Student: What surface does this nanobody cover on its target, a CYTH domain-containing protein from the Parcubacteria group?

The target sequence is: MHHEFEVKILNIDAAKIEEKLKKLGAVKEGDYLYRSCAFDYPGFTLDKQAAWVRVRDEGNKVMMAYKRRLGVKSNKGDDDGTEEVEVEVSDFETTKHFLMKIGMIVKFEQEKKRTRWKKGDVEFDLDTWPKLKTYLEIESASDKKVYEAMSWLGIDKKGAFLCSTTQIYEMNGIRDKDYISMTFDEWVKRGNE

The starting nanobody is: QVKLQESGGGLVQPGGSLRLSCASSVPVADLVAVGWYRQAPGKQRELVAGILFDGELKYADSVKGRFTISRDDAKNTVFLQMNSLTTEDTAVYYCNAFLQEGLDVKSYWGQGTQVTVSS

Predicted starting complex, target first:
């Protein structure tokens, strides 16, 4: 469970940001390709049970999960509870092929590139989604620390946003729900009916 | 509360031109993004043209070279110049804006203005 404060900085020069991070003594952790693929059977058999299978490359591990929404509301708000069976797997593409060999089909697929930097308890991520410009995420345990980190980079506080990637796609005229695949290699539009 | 008011729609012959205006109740310079969408009967609403926070202009392929989006910060108005119109441009045209409110970004829509291209 995440309890950190996070903002997006949309108008950046990634090379200049990385140059400043180096001068600040931040440490580059790596460059990652994040991949997520949701699966169902033909006829969307799992979806009829409010369920789905997902394989996600999280940069440092690959997780396969079965999830099913229980539909039971709790006194703790709108969190319905979800049945979940989860396992770490060794390879994203092999697991994807395995699921397809046993008869599953891809329901939705998406990729993201991330370059991660850290300085103390502050994380700086340069994120690139297909067809979007690279933006910066700054994350720390407190909003005060995030705003301080922005000042290290010369970024005005007014440049910080709590917007979703869906909203960024919308600003670019893209409805992400219209696609079954949004990868760096190929986009596949969901069948229009 | 942001209010967007479109004007400039109407009936025009094929090959003609129209200029749409979107008046904003907040400074246009403060918008994160602003643009024009259109919706023809039986079709999904689609982006026609937009201006992003970094000044980047976006155009749908179907209107590229024929339509021009611009803004006038002094008048708090966004324009869509539409040239070489065809019957396929017939639609309701909507102004859309994204505004930062605190840290959140919210989307606002105008009521729309009808453009009809007919001989």
């Amino acid at each position: 469970m995440h309890h950190e404060f996070e903002v997006k900085i949309l108008n950046i020069d990634a090379a200049k940001i990385e140059e400043k991070l180096k001068k600040l003594g931040a440490v580059k952790e790596g460059d990652y390709l994040y991949r997520s693929c949701a699966f169902d059977y033909p006829g969307f058999t799992l979806d009829k049970q409010a369920a789905w299978v997902r394989v996600r490359d999280e940069g440092n591990k690959v997780m396969m999960a079965y999830k099913r929404r229980l539909g039971v509301k709790s006194n703790k708000g709108d969190d319905d509870g979800t049945e979940e069976v989860e396992v770490e797997v060794s390879d994203f593409e092999t697991t994807k092929h395995f699921l397809m060999k046993i008869g599953m089909i891809v329901k939705f697929e998406q990729e993201k590139k991330r370059t991660r930097w850290k300085k103390g308890d502050v994380e700086f991520d340069l994120d690139t989604w297909p067809k979007l410009k690279t933006y910066l995420e700054i994350e720390s345990a407190s909003d005060k620390k995030v705003y301080e980190a922005m000042s290290w980079l010369g970024i005005d506080k007014k440049g910080a946003f709590l917007c979703s990637t869906t909203q960024i796609y919308e600003m670019n005229g893209i409805r992400d729900k219209d696609y079954i695949s949004m990868t760096f290699d190929e986009w596949v539009k969901r069948g229009n009916e | 509360q942001v209010k967007l008011q479109e004007s400039g729609g109407g009936l025009v012959q094929p090959g003609g031109s129209l200029r749409l205006s979107c008046a904003s109740s907040v400074p246009v310079a403060d918008l994160v993004a602003v643009g024009w969408y259109r919706q023809a009967p039986g079709k999904q609403r689609e982006l026609v043209a937009g201006i992003l926070f970094d000044g980047e202009l976006k155009y749908a392929d179907s209107v590229k070279g024929r339509f021009t989006i611009s803004r006038d910060d002094a008048k708090n108005t966004v324009f869509l110049q539409m040239n070489s119109l065809t019957t396929e441009d017939t639609a309701v045209y909507y102004c859309n804006a994204f505004l930062q409110e605190g840290l959140d970004v919210k989307s606002y829509w105008g009521q729309g203005t009808q453009v009809t291209v007919s001989s």

Tutor: It covers a patch of loops and short helices, where target F161 and M171 offer nonpolar surface and K133 and E170 offer charge. Numbering is sequential along each chain, not an antibody scheme. All structures and outcomes here are computed predictions, with nothing measured in an assay.

Student: In CDR3, binder V105 rests on target F161 and C163, and its backbone hydrogen-bonds to Q167. What does V to I at position 105 do?

Tutor: The modelled interaction gets stronger. Isoleucine keeps those contacts and reaches target M171, probably because its extra carbon fills nonpolar space. Binder Q100 also gains a hydrogen bond to the target's K158 backbone. This mutant becomes the incumbent, the design to beat.

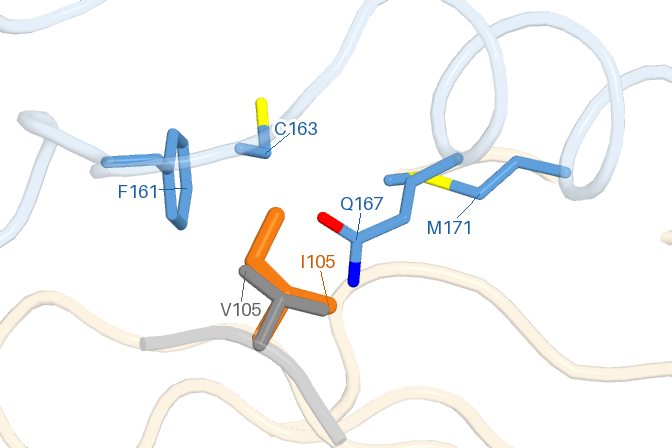
V to I at position 105 beside target F161, C163, Q167 and M171, with the old side chain gray, the new one orange and target residues blue. Throughout, dashed lines are the polar contacts of just the one model drawn; the discussion ignores those that don't recur across predictions.

Student: What about F to N at position 98 with G to D at position 102, both in CDR3? F98 lies against target E170 and M171, while G102 grazes A160.

Tutor: That mutant ranks far worse. Neither new residue holds a steady contact. Losing the aromatic ring may be the cost, but the paired substitutions leave that uncertain.

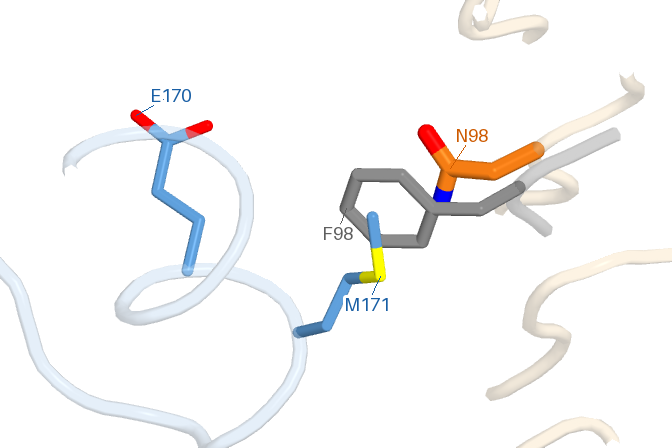
F to N at position 98, with target E170 and M171.

Student: Binder D104 only brushes target L162. How does D to Y at position 104 fare?

Tutor: The ranking is essentially unchanged. Tyrosine settles against target L162, apparently to little benefit, so the incumbent stays.

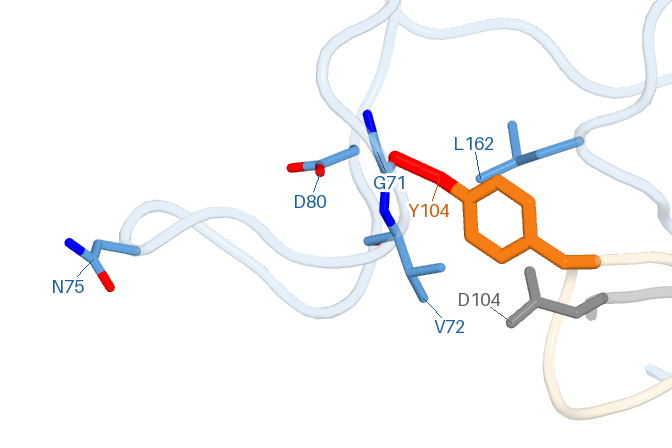
D to Y at position 104, with target G71, V72, N75, D80 and L162.

Student: Take V to L at position 32 in CDR1 and F to Q at position 53 in CDR2. V32 touches target F161, and F53 touches L10 and N11.

Tutor: The pair comes out ahead in the prediction and is carried forward. L32 spans target F161 and M171, while Q53 has no stable partner, and binder Y37 loses its hydrogen bond to the target's E170 backbone. Leucine's reach may help, though this mutant cannot apportion credit.

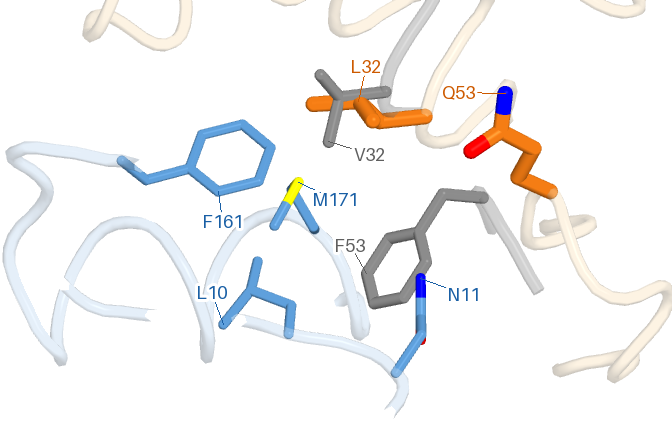
V to L at position 32 and F to Q at position 53, with target L10, N11, F161 and M171.

Student: And F to N at position 98 alone, replacing the ring on target E170 and M171?

Tutor: It is predicted to be severely damaging. The nanobody adopts a different pose, with N98 against target R69. A small polar amide probably cannot replace the broad face that phenylalanine presents.

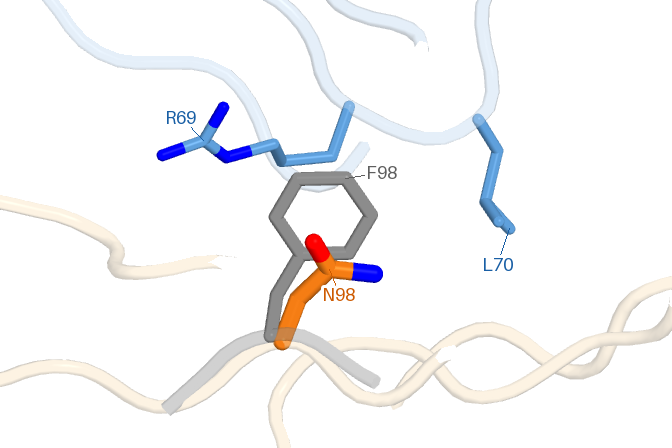
F to N at position 98, with target R69 and L70 and the old binder laid onto the new pose.

Student: Consider L to F at position 32 with L to M at position 103. L32 touches target F161 and M171. L103, in CDR3, touches A160 and pairs backbones with L162, which it also lies against.

Tutor: This falls far behind in the prediction. M103 keeps those contacts, F32 adds target L10, and binder Y37 regains its hydrogen bond. However, binder A33 leaves target M171, and Q100 loses its bond to the A160 backbone. Crowding is plausible, but neither substitution can be singled out.

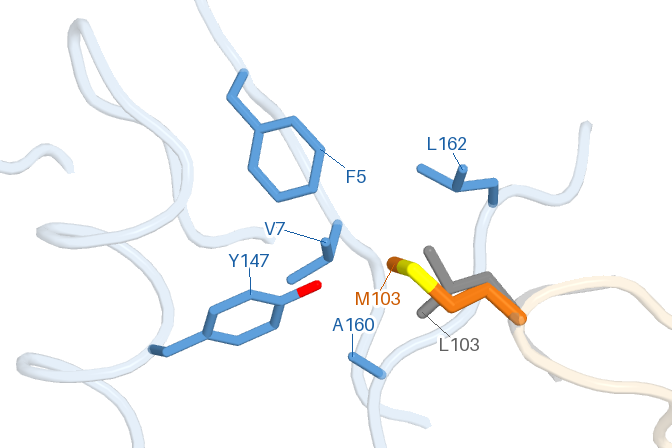
L to M at position 103, with target F5, V7, Y147, A160 and L162.

Student: In CDR2, D54 forms a salt bridge with target K133. What follows from D to K at position 54 plus F to I at position 98, the residue on target E170 and M171?

Tutor: The modelled interaction gets much weaker. The pose changes, with K54 pairing with target D47 and I98 meeting R69. Repulsion from target K133, loss of the ring, or both could be responsible.

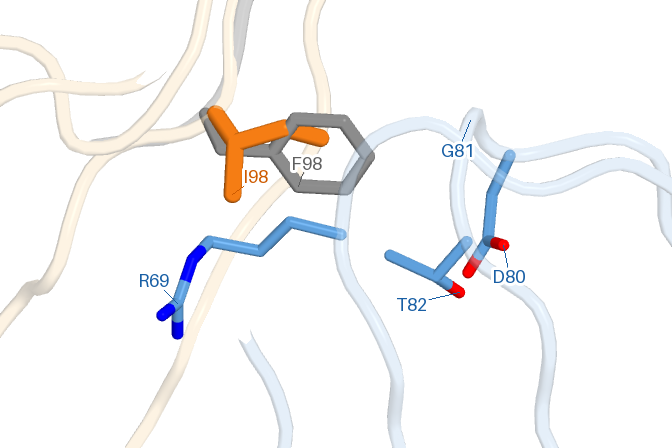
F to I at position 98, with target R69, D80, G81 and T82 and the old binder laid onto the new pose.

Student: Suppose D to Q at position 54 is the only substitution at that bridge to target K133.

Tutor: It is predicted to be tolerated, without displacing the incumbent. Glutamine gives up the bridge and rests on target N11. This charge seems dispensable, perhaps because binder E56 also pairs with K133.

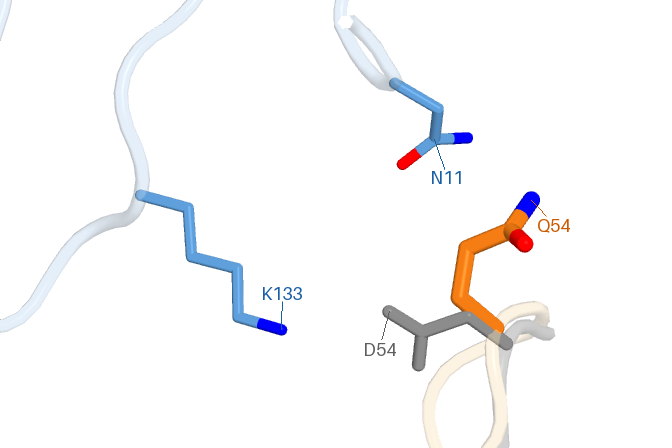
D to Q at position 54, with target N11 and K133.

Student: How about D to E at position 54 and G to M at position 102? The old residues bridge to target K133 and skim A160, respectively.

Tutor: Together they rank far worse. In an altered pose, E54 has no lasting contact, while M102 lies among target F108, Q110, W129, T165, Y169 and D176. Methionine may favor another site or disturb a turn that suits glycine, but its effect is not isolated.

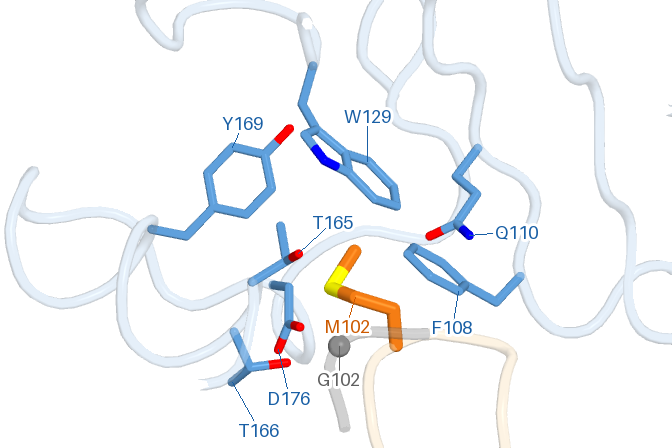
G to M at position 102, with target F108, Q110, W129, T165, Y169 and D176 and the old binder laid onto the new pose.

Student: E56 in CDR2 also bridges to target K133. What does E to Y at position 56 give?

Tutor: A weaker modelled interaction. Tyrosine finds no steady partner, so the charge pair is probably lost without compensation.

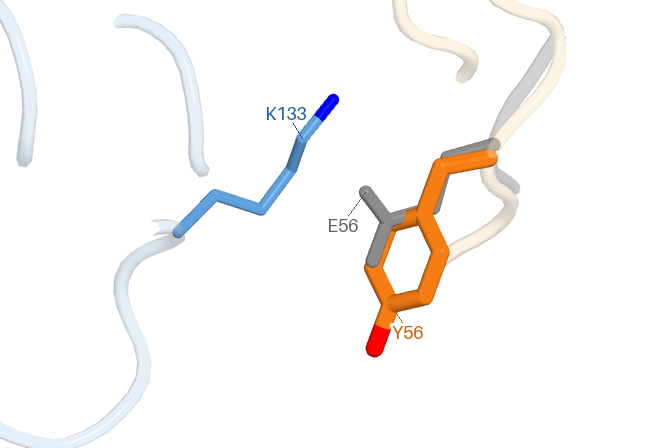
E to Y at position 56, with target K133.

Student: Now K to L at position 58, in CDR2, and F to W at position 98. K58 leans on target N172, and F98 on E170 and M171.

Tutor: The mutant comes out level in the prediction, and the incumbent remains. L58 still meets target N172, while W98 keeps the old contacts and adds Q167. Binder I105 also packs against Q167 and Y37 recovers its hydrogen bond, but A33 loses target M171. Another large aromatic seems acceptable at 98, at least in this pairing.

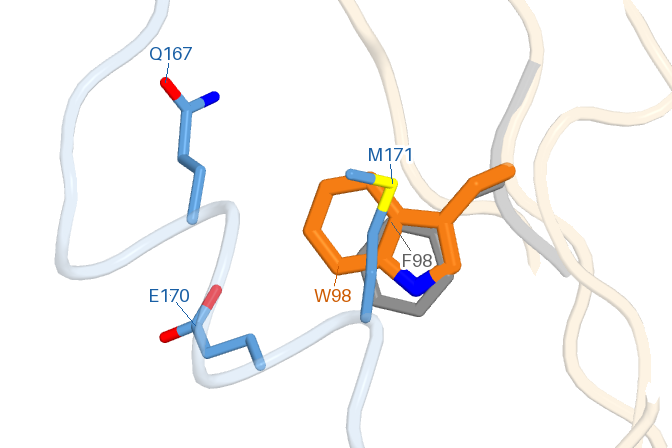
F to W at position 98, with target Q167, E170 and M171.

Student: What happens with D to I at position 54 and F to S at position 98, which contact target K133 and the E170 and M171 pair, respectively?

Tutor: The ranking is much worse. No reliable pose emerges, so there are no contacts to interpret. A polar residue replacing the ring fits the earlier pattern, though I54 may contribute.

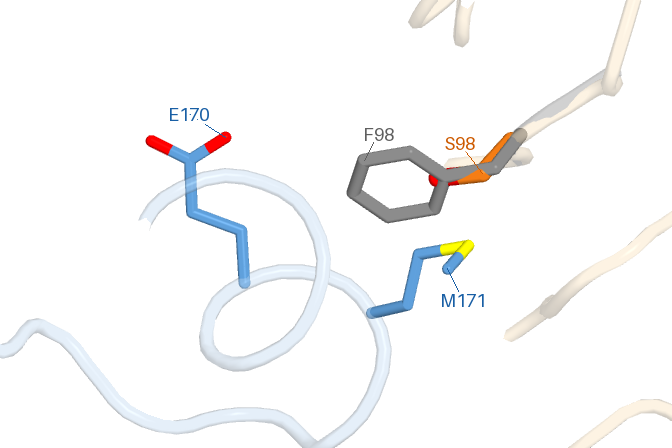
F to S at position 98, with target E170 and M171 and the mutant laid onto the earlier design's pose.

Student: And F to V at position 98 by itself, at the same contact with target E170 and M171?

Tutor: That is predicted to be very damaging, and the nanobody's placement becomes uncertain. Valine is nonpolar, so hydrophobicity alone appears insufficient. Size and shape probably matter too.

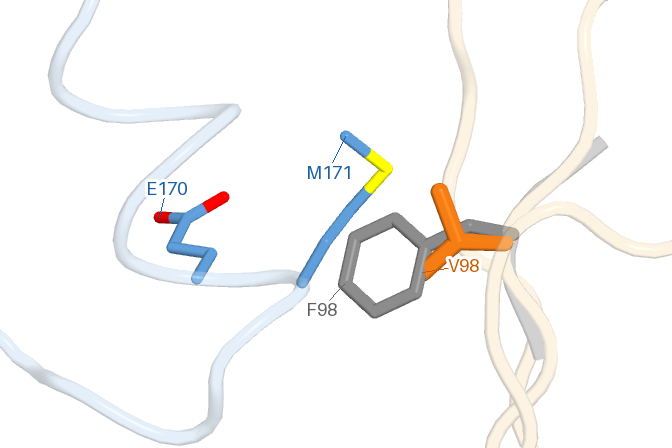
F to V at position 98, with target E170 and M171 and the mutant laid onto the earlier design's pose.

Student: In CDR2, L52 lightly touches target M171 and N172, and E56 pairs with K133. What about L to G at position 52 with E to D at position 56?

Tutor: They come out behind in the prediction. D56 keeps the bridge and packs against target K133, while G52 makes no consistent contact. Removing leucine might loosen the loop, but the shorter acid could also matter.

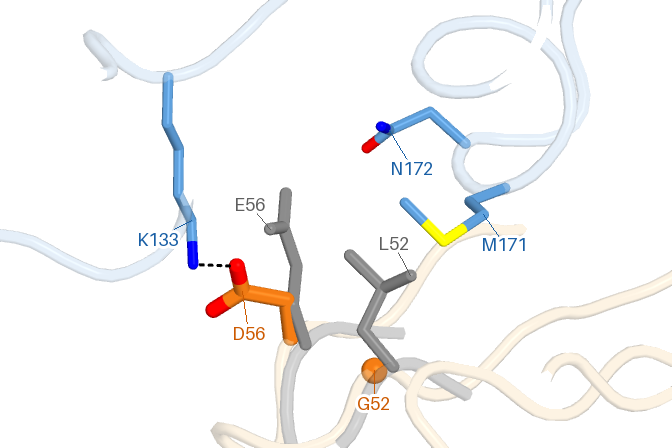
L to G at position 52 and E to D at position 56, with target K133, M171 and N172.

Student: L32 sits on target F161 and M171. What if L to V at position 32 restores the original residue?

Tutor: It ranks worse. Valine touches both residues, binder Q53 gains a hydrogen bond to target N11, and binder K58 leaves target N172. This isolates leucine's predicted advantage, which may reflect a snugger fit, since the partners at 32 are unchanged.

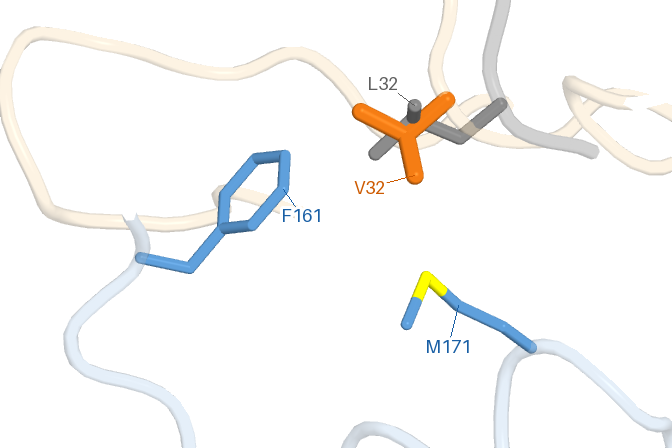
L to V at position 32, with target F161 and M171.

Student: Take Q to K at position 100 and S to K at position 107, in CDR3. Q100 touches target F161 and hydrogen-bonds to the K158 and A160 backbones. S107 has no regular contact.

Tutor: The pair is predicted to be advantageous and gives a new incumbent. K100 preserves glutamine's contacts, while K107 lies against target E170 and forms a salt bridge with it. That bridge is a plausible cause, but lysine's charge may also suit the backbone carbonyls near binder position 100.

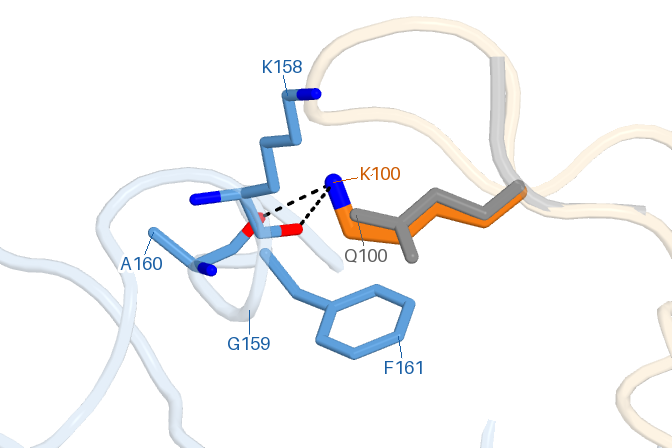
Q to K at position 100, with target K158, G159, A160 and F161.

Student: What of F to M at position 98 with G to F at position 102? F98 covers target E170 and M171, and G102 just reaches A160.

Tutor: The modelled interaction weakens. M98 retains both contacts and F102 still only grazes target A160, but binder I105 loses target M171. Methionine may support its neighbors less well than a ring, though F102 could share the blame.

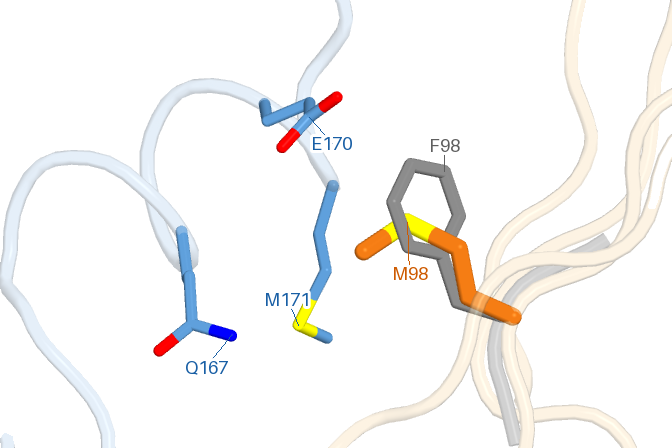
F to M at position 98, with target Q167, E170 and M171.

Student: And D to Y at position 104 with I to V at position 105? D104 skims target L162 and Q167. I105 touches F161, C163 and M171, and its backbone bonds to Q167.

Tutor: The ranking holds about steady, so neither is adopted. Y104 rests on target L162, and V105 loses C163 but keeps the rest. Tyrosine might offset the smaller residue, or isoleucine may matter less in this background.

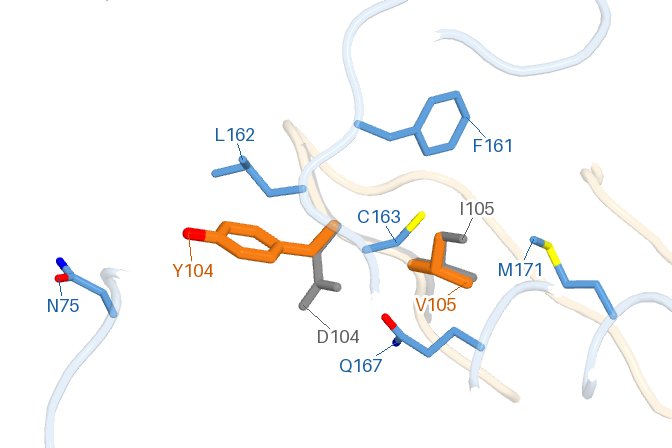
D to Y at position 104 and I to V at position 105, with target N75, F161, L162, C163, Q167 and M171.

Student: Which design ranks best overall?

Tutor: The incumbent carrying L32, Q53, K100, I105 and K107. It ranks far better than the start, with a confidently predicted interface.

Its sequence is: QVKLQESGGGLVQPGGSLRLSCASSVPVADLLAVGWYRQAPGKQRELVAGILQDGELKYADSVKGRFTISRDDAKNTVFLQMNSLTTEDTAVYYCNAFLKEGLDIKKYWGQGTQVTVSS

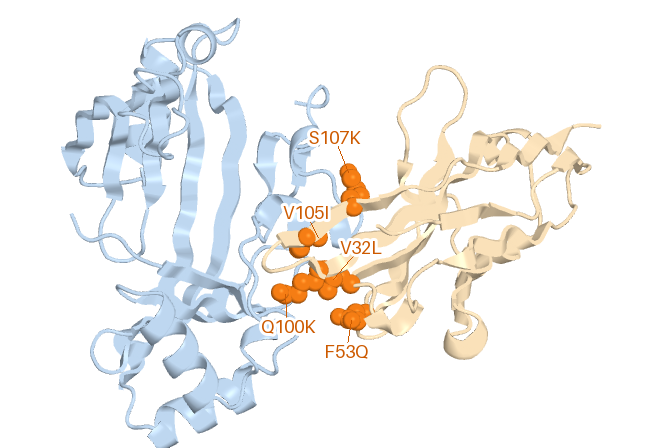
The whole final complex, with the target pale blue, the binder pale orange and side chains that differ from the start as orange spheres.

Student: What does this target want from a binder?

Tutor: The predictions favor close nonpolar packing around target F161 and M171. That means leucine at binder position 32, isoleucine at 105, though valine can serve alongside Y104, and above all a large aromatic at 98. Binder L103 and I105 add backbone hydrogen bonds to target L162 and Q167.

Around that core, they favor an acid at binder 56 facing target K133, and lysines together at 100 and 107, facing the target's K158 and A160 backbones and E170. Binder 54 accepts glutamine and 104 accepts tyrosine.

They disfavor small or polar residues at binder 98 and tyrosine at 56. Replacing binder G102 or L52, or combining F32 with M103, also looks risky, although that evidence comes only from paired substitutions.